# Mutations in a minibinder designed against GrpE

The target was the nucleotide exchange factor GrpE from Anaerococcus vaginalis.

Target sequence: MDLDLNENLEERLVRIQNGLDSLNSLFQRRLLNDKAKNKMIMDIENYLDKREKIDSGIAFTHLFKELLLALDSIMMLDLSESEKEALVGPILEVMYRRGLKECPNNEKFNPTFDEITGVVPISKTDNVENVVYEIVQKGYVLGDTVLRTRRVIVSKDNGE

Starting binder: MEDLDFLKALAELLAKAMRRLGARAPPTKNSKDRRRYQRWIRFFKRIKARNFPEFDEIEAEED

All structures and binding effects reported here were computed by a model, and none should be taken as an experimental finding.

## D33R+W40R

Judged against the starting design, the D33R+W40R variant's predicted hold on the target was firmer. In the binder's second helix, Trp40 had rested against target Ile74. Arg40 instead lay along target Met76 and Leu77 and made hydrogen bonds with Ser73 and the Met76 backbone, which plausibly suited its long stem and polar tip. Position 33 made no steady contact as either residue. The binder also shifted, bringing its Leu4 and Leu7 onto target Ile44. Neither mutation was tested alone, and both passed into the new incumbent.

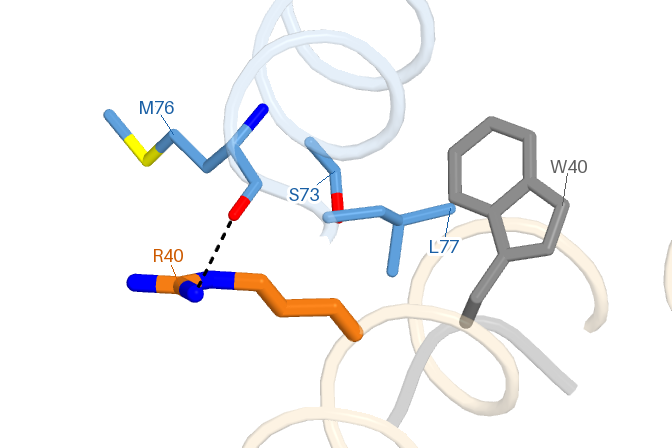
W40R beside target Ser73, Met76 and Leu77, with the old side chain gray, the new one orange and target residues blue. These views use one predicted model apiece and draw its polar contacts as dashes; the text follows the consensus of the predictions, so the two can differ.

## D3W+N51G

For D3W+N51G, predicted binding marked a large regression from the incumbent, and no reliable pose emerged. Binder Asp3 had touched target Phe60 and formed a salt bridge with Arg98, while binder Asn51 had hydrogen-bonded to target Tyr47, Arg51 and Glu66. Tryptophan removed the charge and glycine the side chain, so either loss may have mattered. The pair was discarded.

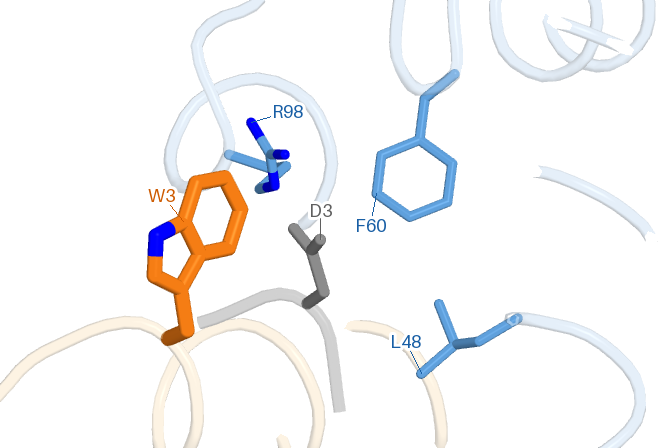
D3W overlaid on the earlier pose, with target Leu48, Phe60 and Arg98.

## A9P+L21V

With A9P+L21V made, predicted recognition of the target deteriorated sharply, and the incumbent stayed. In the binder's first helix, Pro9 lost alanine's contact with target Val94, and the shorter Val21 kept target Leu77 but no longer reached Leu87. Binder Met1 and Asp3 also lost contacts. Proline lacks a backbone amide hydrogen and may have distorted the helix.

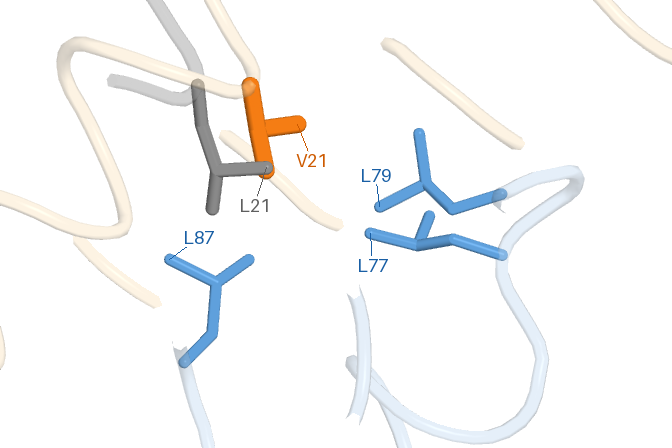
L21V with target Leu77, Leu79 and Leu87.

## F6I+L14R

Once F6I+L14R was introduced, the modelled interaction weakened greatly and the binder could not be placed reliably. Its Phe6 had sat among target Phe64, Val94, Met95 and Arg98, and its Leu14 against Leu67. Isoleucine probably filled the aromatic site poorly, while arginine brought charge to a nonpolar contact. Neither was kept.

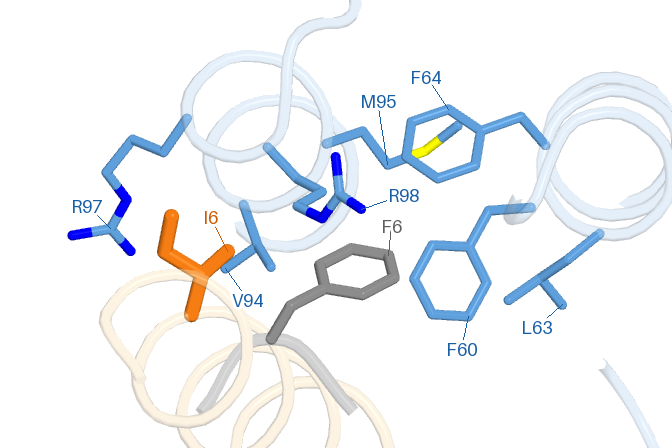
F6I overlaid on the earlier pose, near target Phe60, Phe64, Val94, Met95 and Arg98.

## N51Y

N51Y made predicted binding weaker and was not adopted. At the end of the binder's second helix, tyrosine preserved the contact with target Leu63 but lost the hydrogen bonds to Tyr47, Arg51 and Glu66. The binder moved, and its Leu4 and Leu7 left target Ile44. A compact amide apparently suited this partly polar site better than a bulky ring.

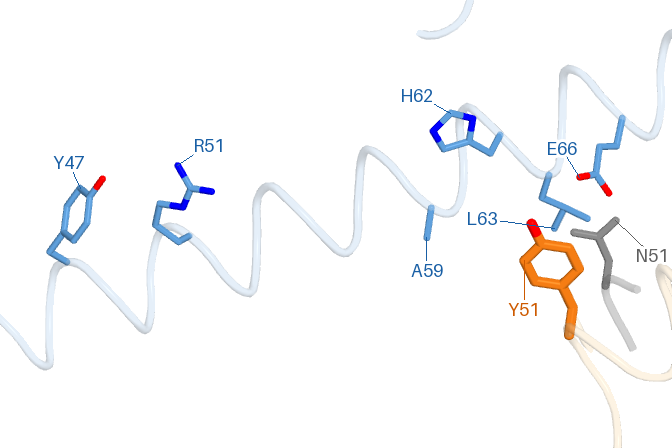
N51Y with target Tyr47, Arg51, Leu63 and Glu66.

## L7F+I41N

Relative to the incumbent, the L7F+I41N variant's predicted grip was far looser, and its position was uncertain. Binder Leu7 had nestled among target Ile44, Tyr47, Leu48 and Phe60, where a larger ring may not have fitted. Binder Ile41 had met target Leu77, a poor partner for polar asparagine. The incumbent was retained.

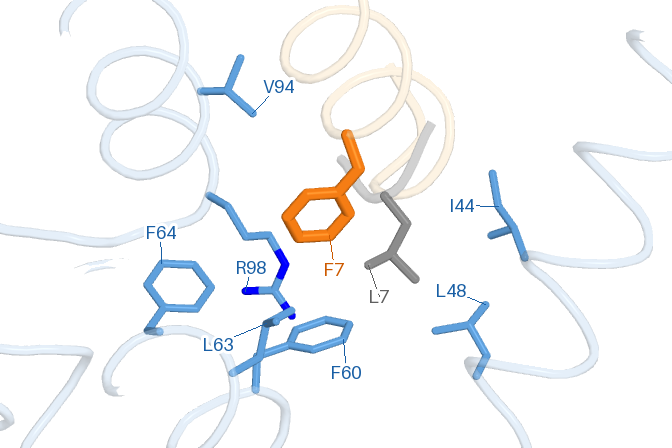
L7F overlaid on the earlier pose, near target Ile44, Leu48 and Phe60.

## F6Y+L14A

The F6Y+L14A variant was a steep step down in predicted binding, gave no dependable pose and was dropped. Tyrosine added a hydroxyl to the binder's ring in the largely nonpolar site around target Phe64 and Val94. Alanine was probably too short to replace binder Leu14 against target Leu67. Both positions had again changed together, so their effects could not be separated.

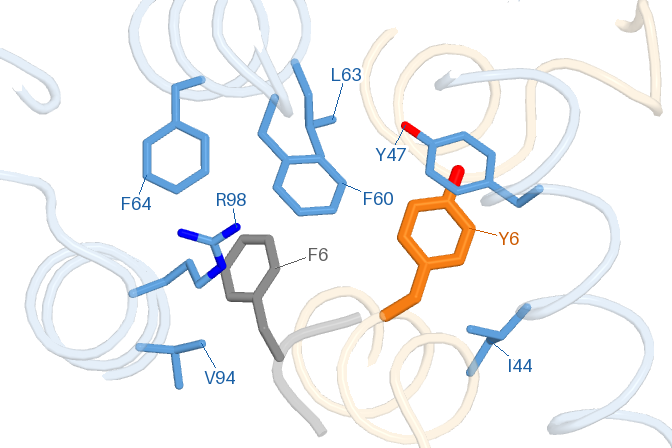
F6Y overlaid on the earlier pose, near target Phe60, Phe64, Val94 and Arg98.

## I47F+R50D

When I47F+R50D was made, predicted recognition declined severely, leaving the incumbent in place. In the binder's second helix, Phe47 still touched target Glu66 and Ala70 but exchanged Leu69 for Leu67. Asp50 lost arginine's salt bridge with target Glu66 and may have been repelled by it. The accompanying shift took binder Leu7 off target Ile44 and Leu48.

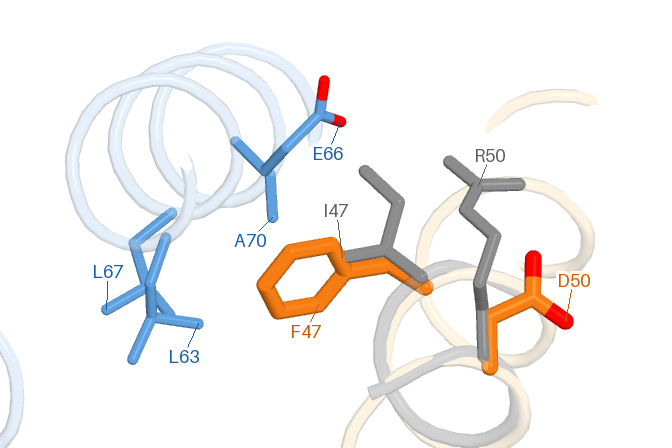
I47F+R50D with target Leu63, Glu66, Leu67 and Ala70, the old binder superimposed on the new pose.

## N51Y+E54Q

After N51Y+E54Q was introduced, the computed interaction weakened markedly, and the pair was rejected. Glu54, in a binder loop, had formed a salt bridge with target Lys50, whereas neutral Gln54 only grazed Gln28. Binder Tyr51 now lay at target Asp21 and Asn24, away from its former partners. The decline exceeded that of N51Y alone, suggesting that the acid helped position the binder.

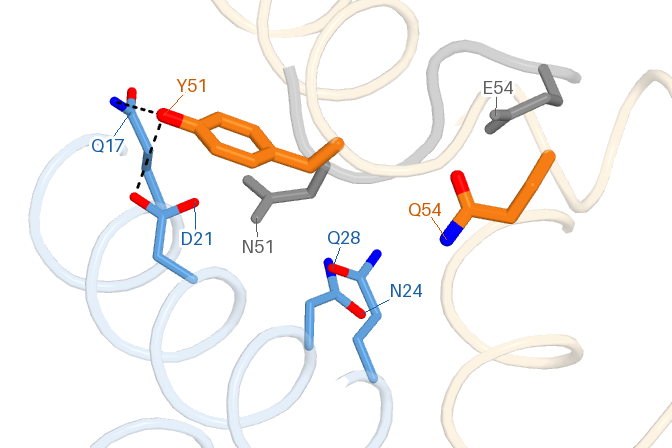
N51Y+E54Q with target Gln17, Asp21, Asn24 and Gln28, the old binder superimposed on the new pose.

## L10F+I41E

L10F+I41E made predicted binding much weaker and left the pose unresolved. Binder Leu10 had lain against target Leu67, where phenylalanine may have been too bulky. Glutamate put a charge where binder Ile41 had met target Leu77. Neither mutation was carried forward.

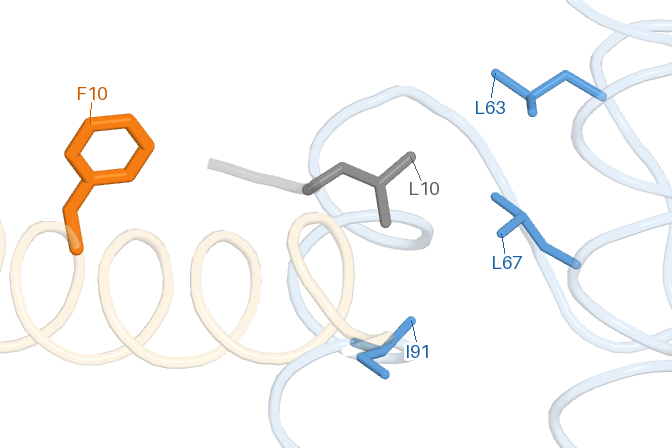
L10F overlaid on the earlier pose, with target Leu63, Leu67 and Ile91.

## R24M+I47E

Compared with the incumbent, the R24M+I47E variant's modelled hold was far looser, with no trustworthy placement. Binder Arg24 had touched target Leu79 and paired with Glu83, a salt bridge that methionine could not form. Binder Ile47 had contacted target Glu66, Leu69 and Ala70, so glutamate there probably faced both a like charge and nonpolar neighbors. The variant was set aside.

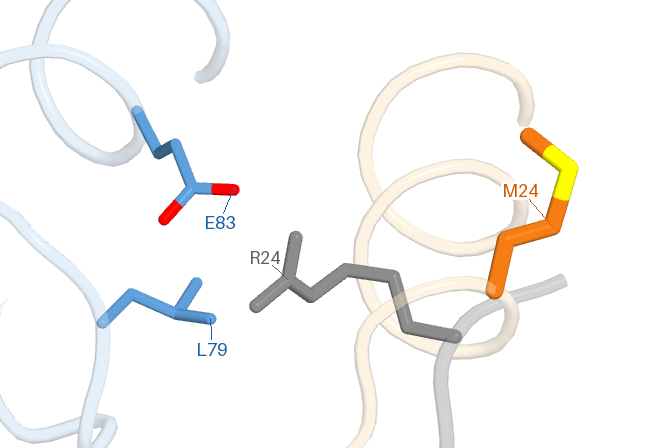
R24M overlaid on the earlier pose, with target Leu79 and Glu83.

## R20D+F44S

R20D+F44S represented a major regression in predicted binding, produced no credible pose and was not kept. Binder Arg20 had leaned on target Leu87, presumably through a hydrocarbon stem that aspartate lacks. Binder Phe44 had covered target Ala70 and Ile74, a nonpolar patch that a small, polar serine would probably leave exposed.

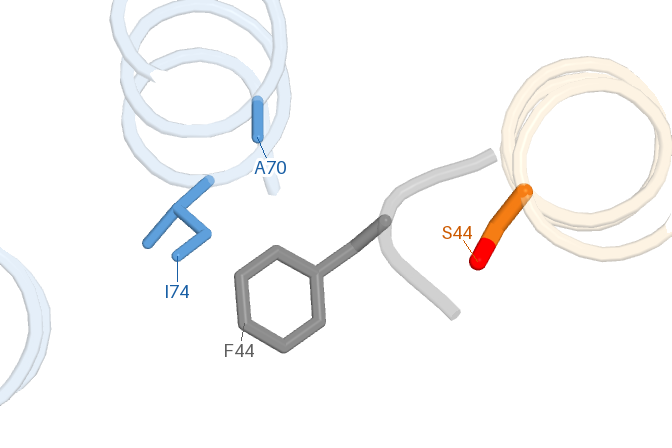
F44S overlaid on the earlier pose, with target Ala70 and Ile74.

## L13A+N51Y

With L13A+N51Y in place, predicted recognition deteriorated greatly, and the incumbent stood. Binder Leu13 had spanned target Pro90, Ile91 and Val94, but alanine reached only the first two. Binder Tyr51 again touched target Leu63 without asparagine's hydrogen bonds. Since N51Y alone had cost less, the trimmed side chain at position 13 probably added to the loss.

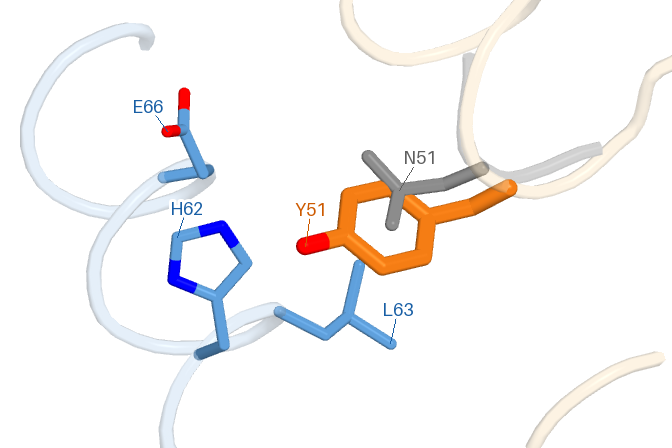
N51Y with target His62, Leu63 and Glu66, the old binder superimposed on the new pose.

## F44Y+F55L

Once F44Y+F55L was introduced, the predicted interaction weakened drastically and no pose could be assigned with confidence. Tyrosine added a hydroxyl where binder Phe44 had met target Ala70 and Ile74. In the binder's third helix, leucine may have covered target Asp43 and Ile44 less fully than Phe55 had. Both mutations were discarded.

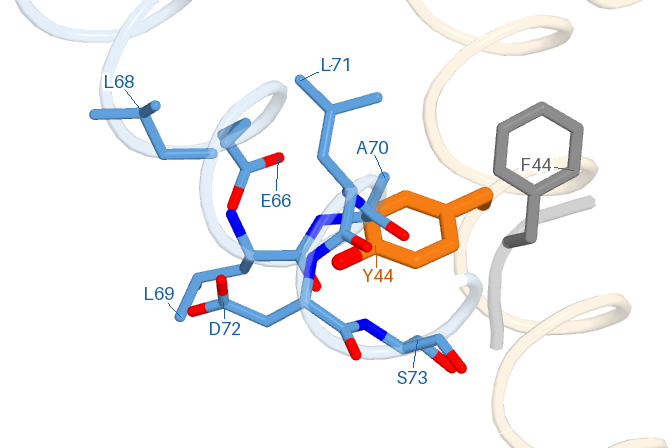
F44Y overlaid on the earlier pose, near target Leu69, Ala70 and Ser73.

## I41L+R50N

I41L+R50N made modelled binding weaker, so the incumbent remained. Despite its similarity to isoleucine, binder Leu41 did not maintain the contact with target Leu77. Binder Asn50 merely brushed target Glu66, without a salt bridge. Together with the R50D result, this was consistent with a preference for positive charge at position 50, although neither variant isolated it.

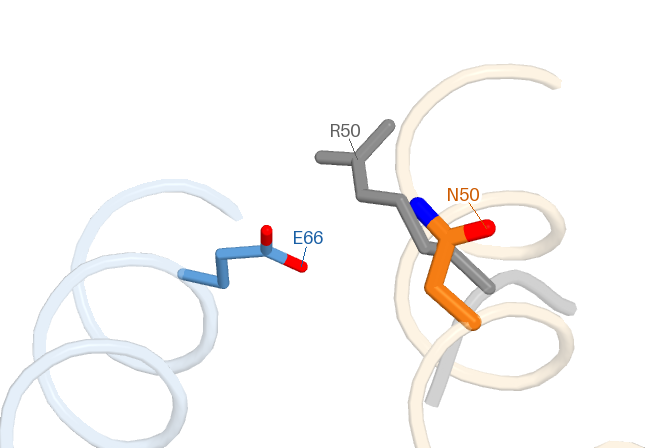
R50N with target Glu66.

## R24L+F44L

Judged against the incumbent, the R24L+F44L variant's predicted hold was firmer, and it became the new incumbent. Binder Leu24 kept the contact with target Leu79 while giving up the Glu83 salt bridge, and binder Leu44 still covered target Ala70 and Ile74. As the pose shifted, binder Leu10 reached target Val94 and binder Arg40 gained hydrogen bonds with Ser73, although binder Met1, Asp3 and Leu4 lost contacts.

Leucine may have suited both nonpolar sites, but the contacts did not clearly explain the gain. The dispensable salt bridge did suggest that I47E had been the larger problem in R24M+I47E.

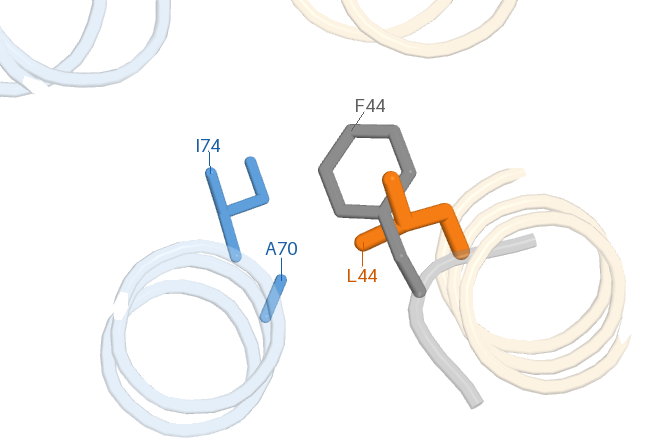
F44L with target Ala70 and Ile74.

## F52Y

F52Y was an improvement on the incumbent in predicted binding and was carried forward. In a binder loop, Phe52 had touched target Leu63, whereas Tyr52 had no steady target contact. The binder resettled, restoring its Met1 to target Arg97 and its Asp3 to Phe60, while losing other contacts, including binder Leu10 with target Val94. The tyrosine's own contacts did not explain the benefit, which may have been indirect.

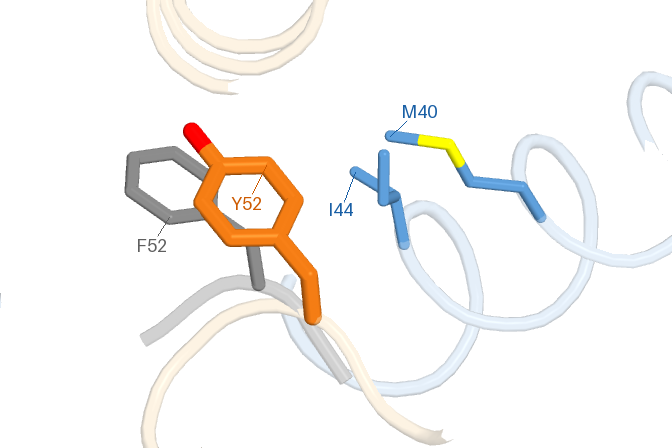
F52Y with target Met40 and Ile44, the old binder superimposed on the new pose.

## L13T+L21E

When L13T+L21E was made, predicted recognition fell steeply and no reliable pose remained. Binder Leu13 had covered target Pro90, Ile91 and Val94, and binder Leu21 had bridged Ile74 and Leu87. A shorter, polar threonine and a charged glutamate were probably poor matches for these nonpolar surfaces. The pair was rejected.

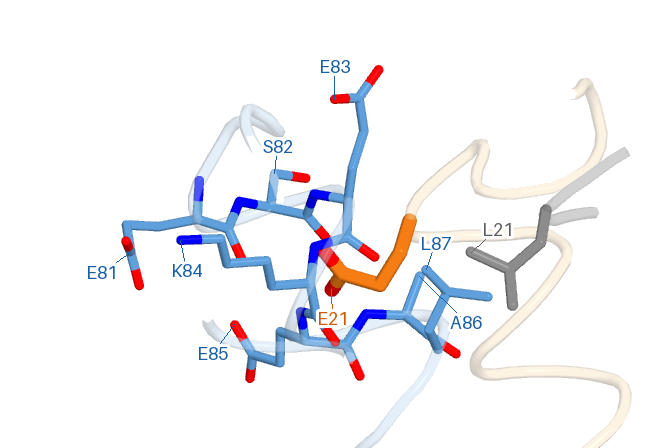
L21E overlaid on the earlier pose, near target Glu83, Ala86 and Leu87.

## Final design and target preferences

The best design carried R24L+D33R+W40R+F44L+F52Y. It was predicted to bind far better than the starting design, with a confidently modelled interface.

Final binder: MEDLDFLKALAELLAKAMRRLGALAPPTKNSKRRRRYQRRIRFLKRIKARNYPEFDEIEAEED

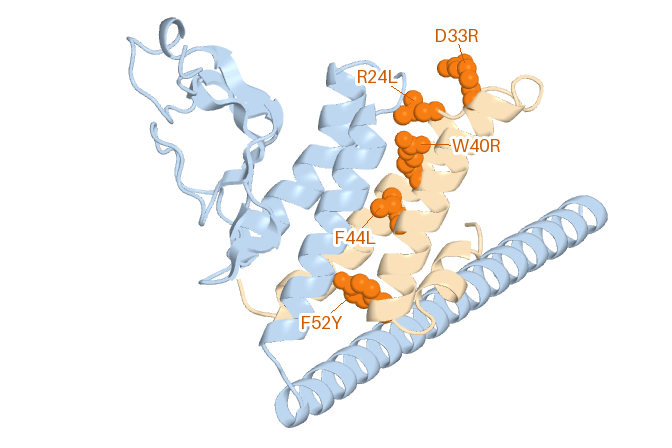
The final complex, with the target pale blue, the binder pale orange and side chains that differ from the start as orange spheres.

The predictions favored a nonpolar face on the binder's first helix: Phe6 at target Phe60, Phe64 and Val94, and leucines at 7, 10, 13, 21 and 24 along a surface running from target Phe60 and Leu67 to Ile91, Leu87 and Leu79. On the second helix they favored aliphatic residues at 44 and 47, arginine at 40 beside target Ser73, and a compact asparagine at 51 near target Leu63. Complementary charges bordered this core, with binder Asp3, Arg33 and Arg50 pairing with target Arg98, Asp78 and Glu66, respectively. Tyrosine was preferred to phenylalanine at binder position 52, without steady target contact.

The predictions disfavored polar or charged replacements on the first helix's nonpolar face, shortened or enlarged leucines, proline within that helix, acids facing target Glu66, and tyrosine at binder position 51. Apart from those at positions 51 and 52, these preferences rested on paired mutations and modelled contacts, so each position's individual contribution remained an inference.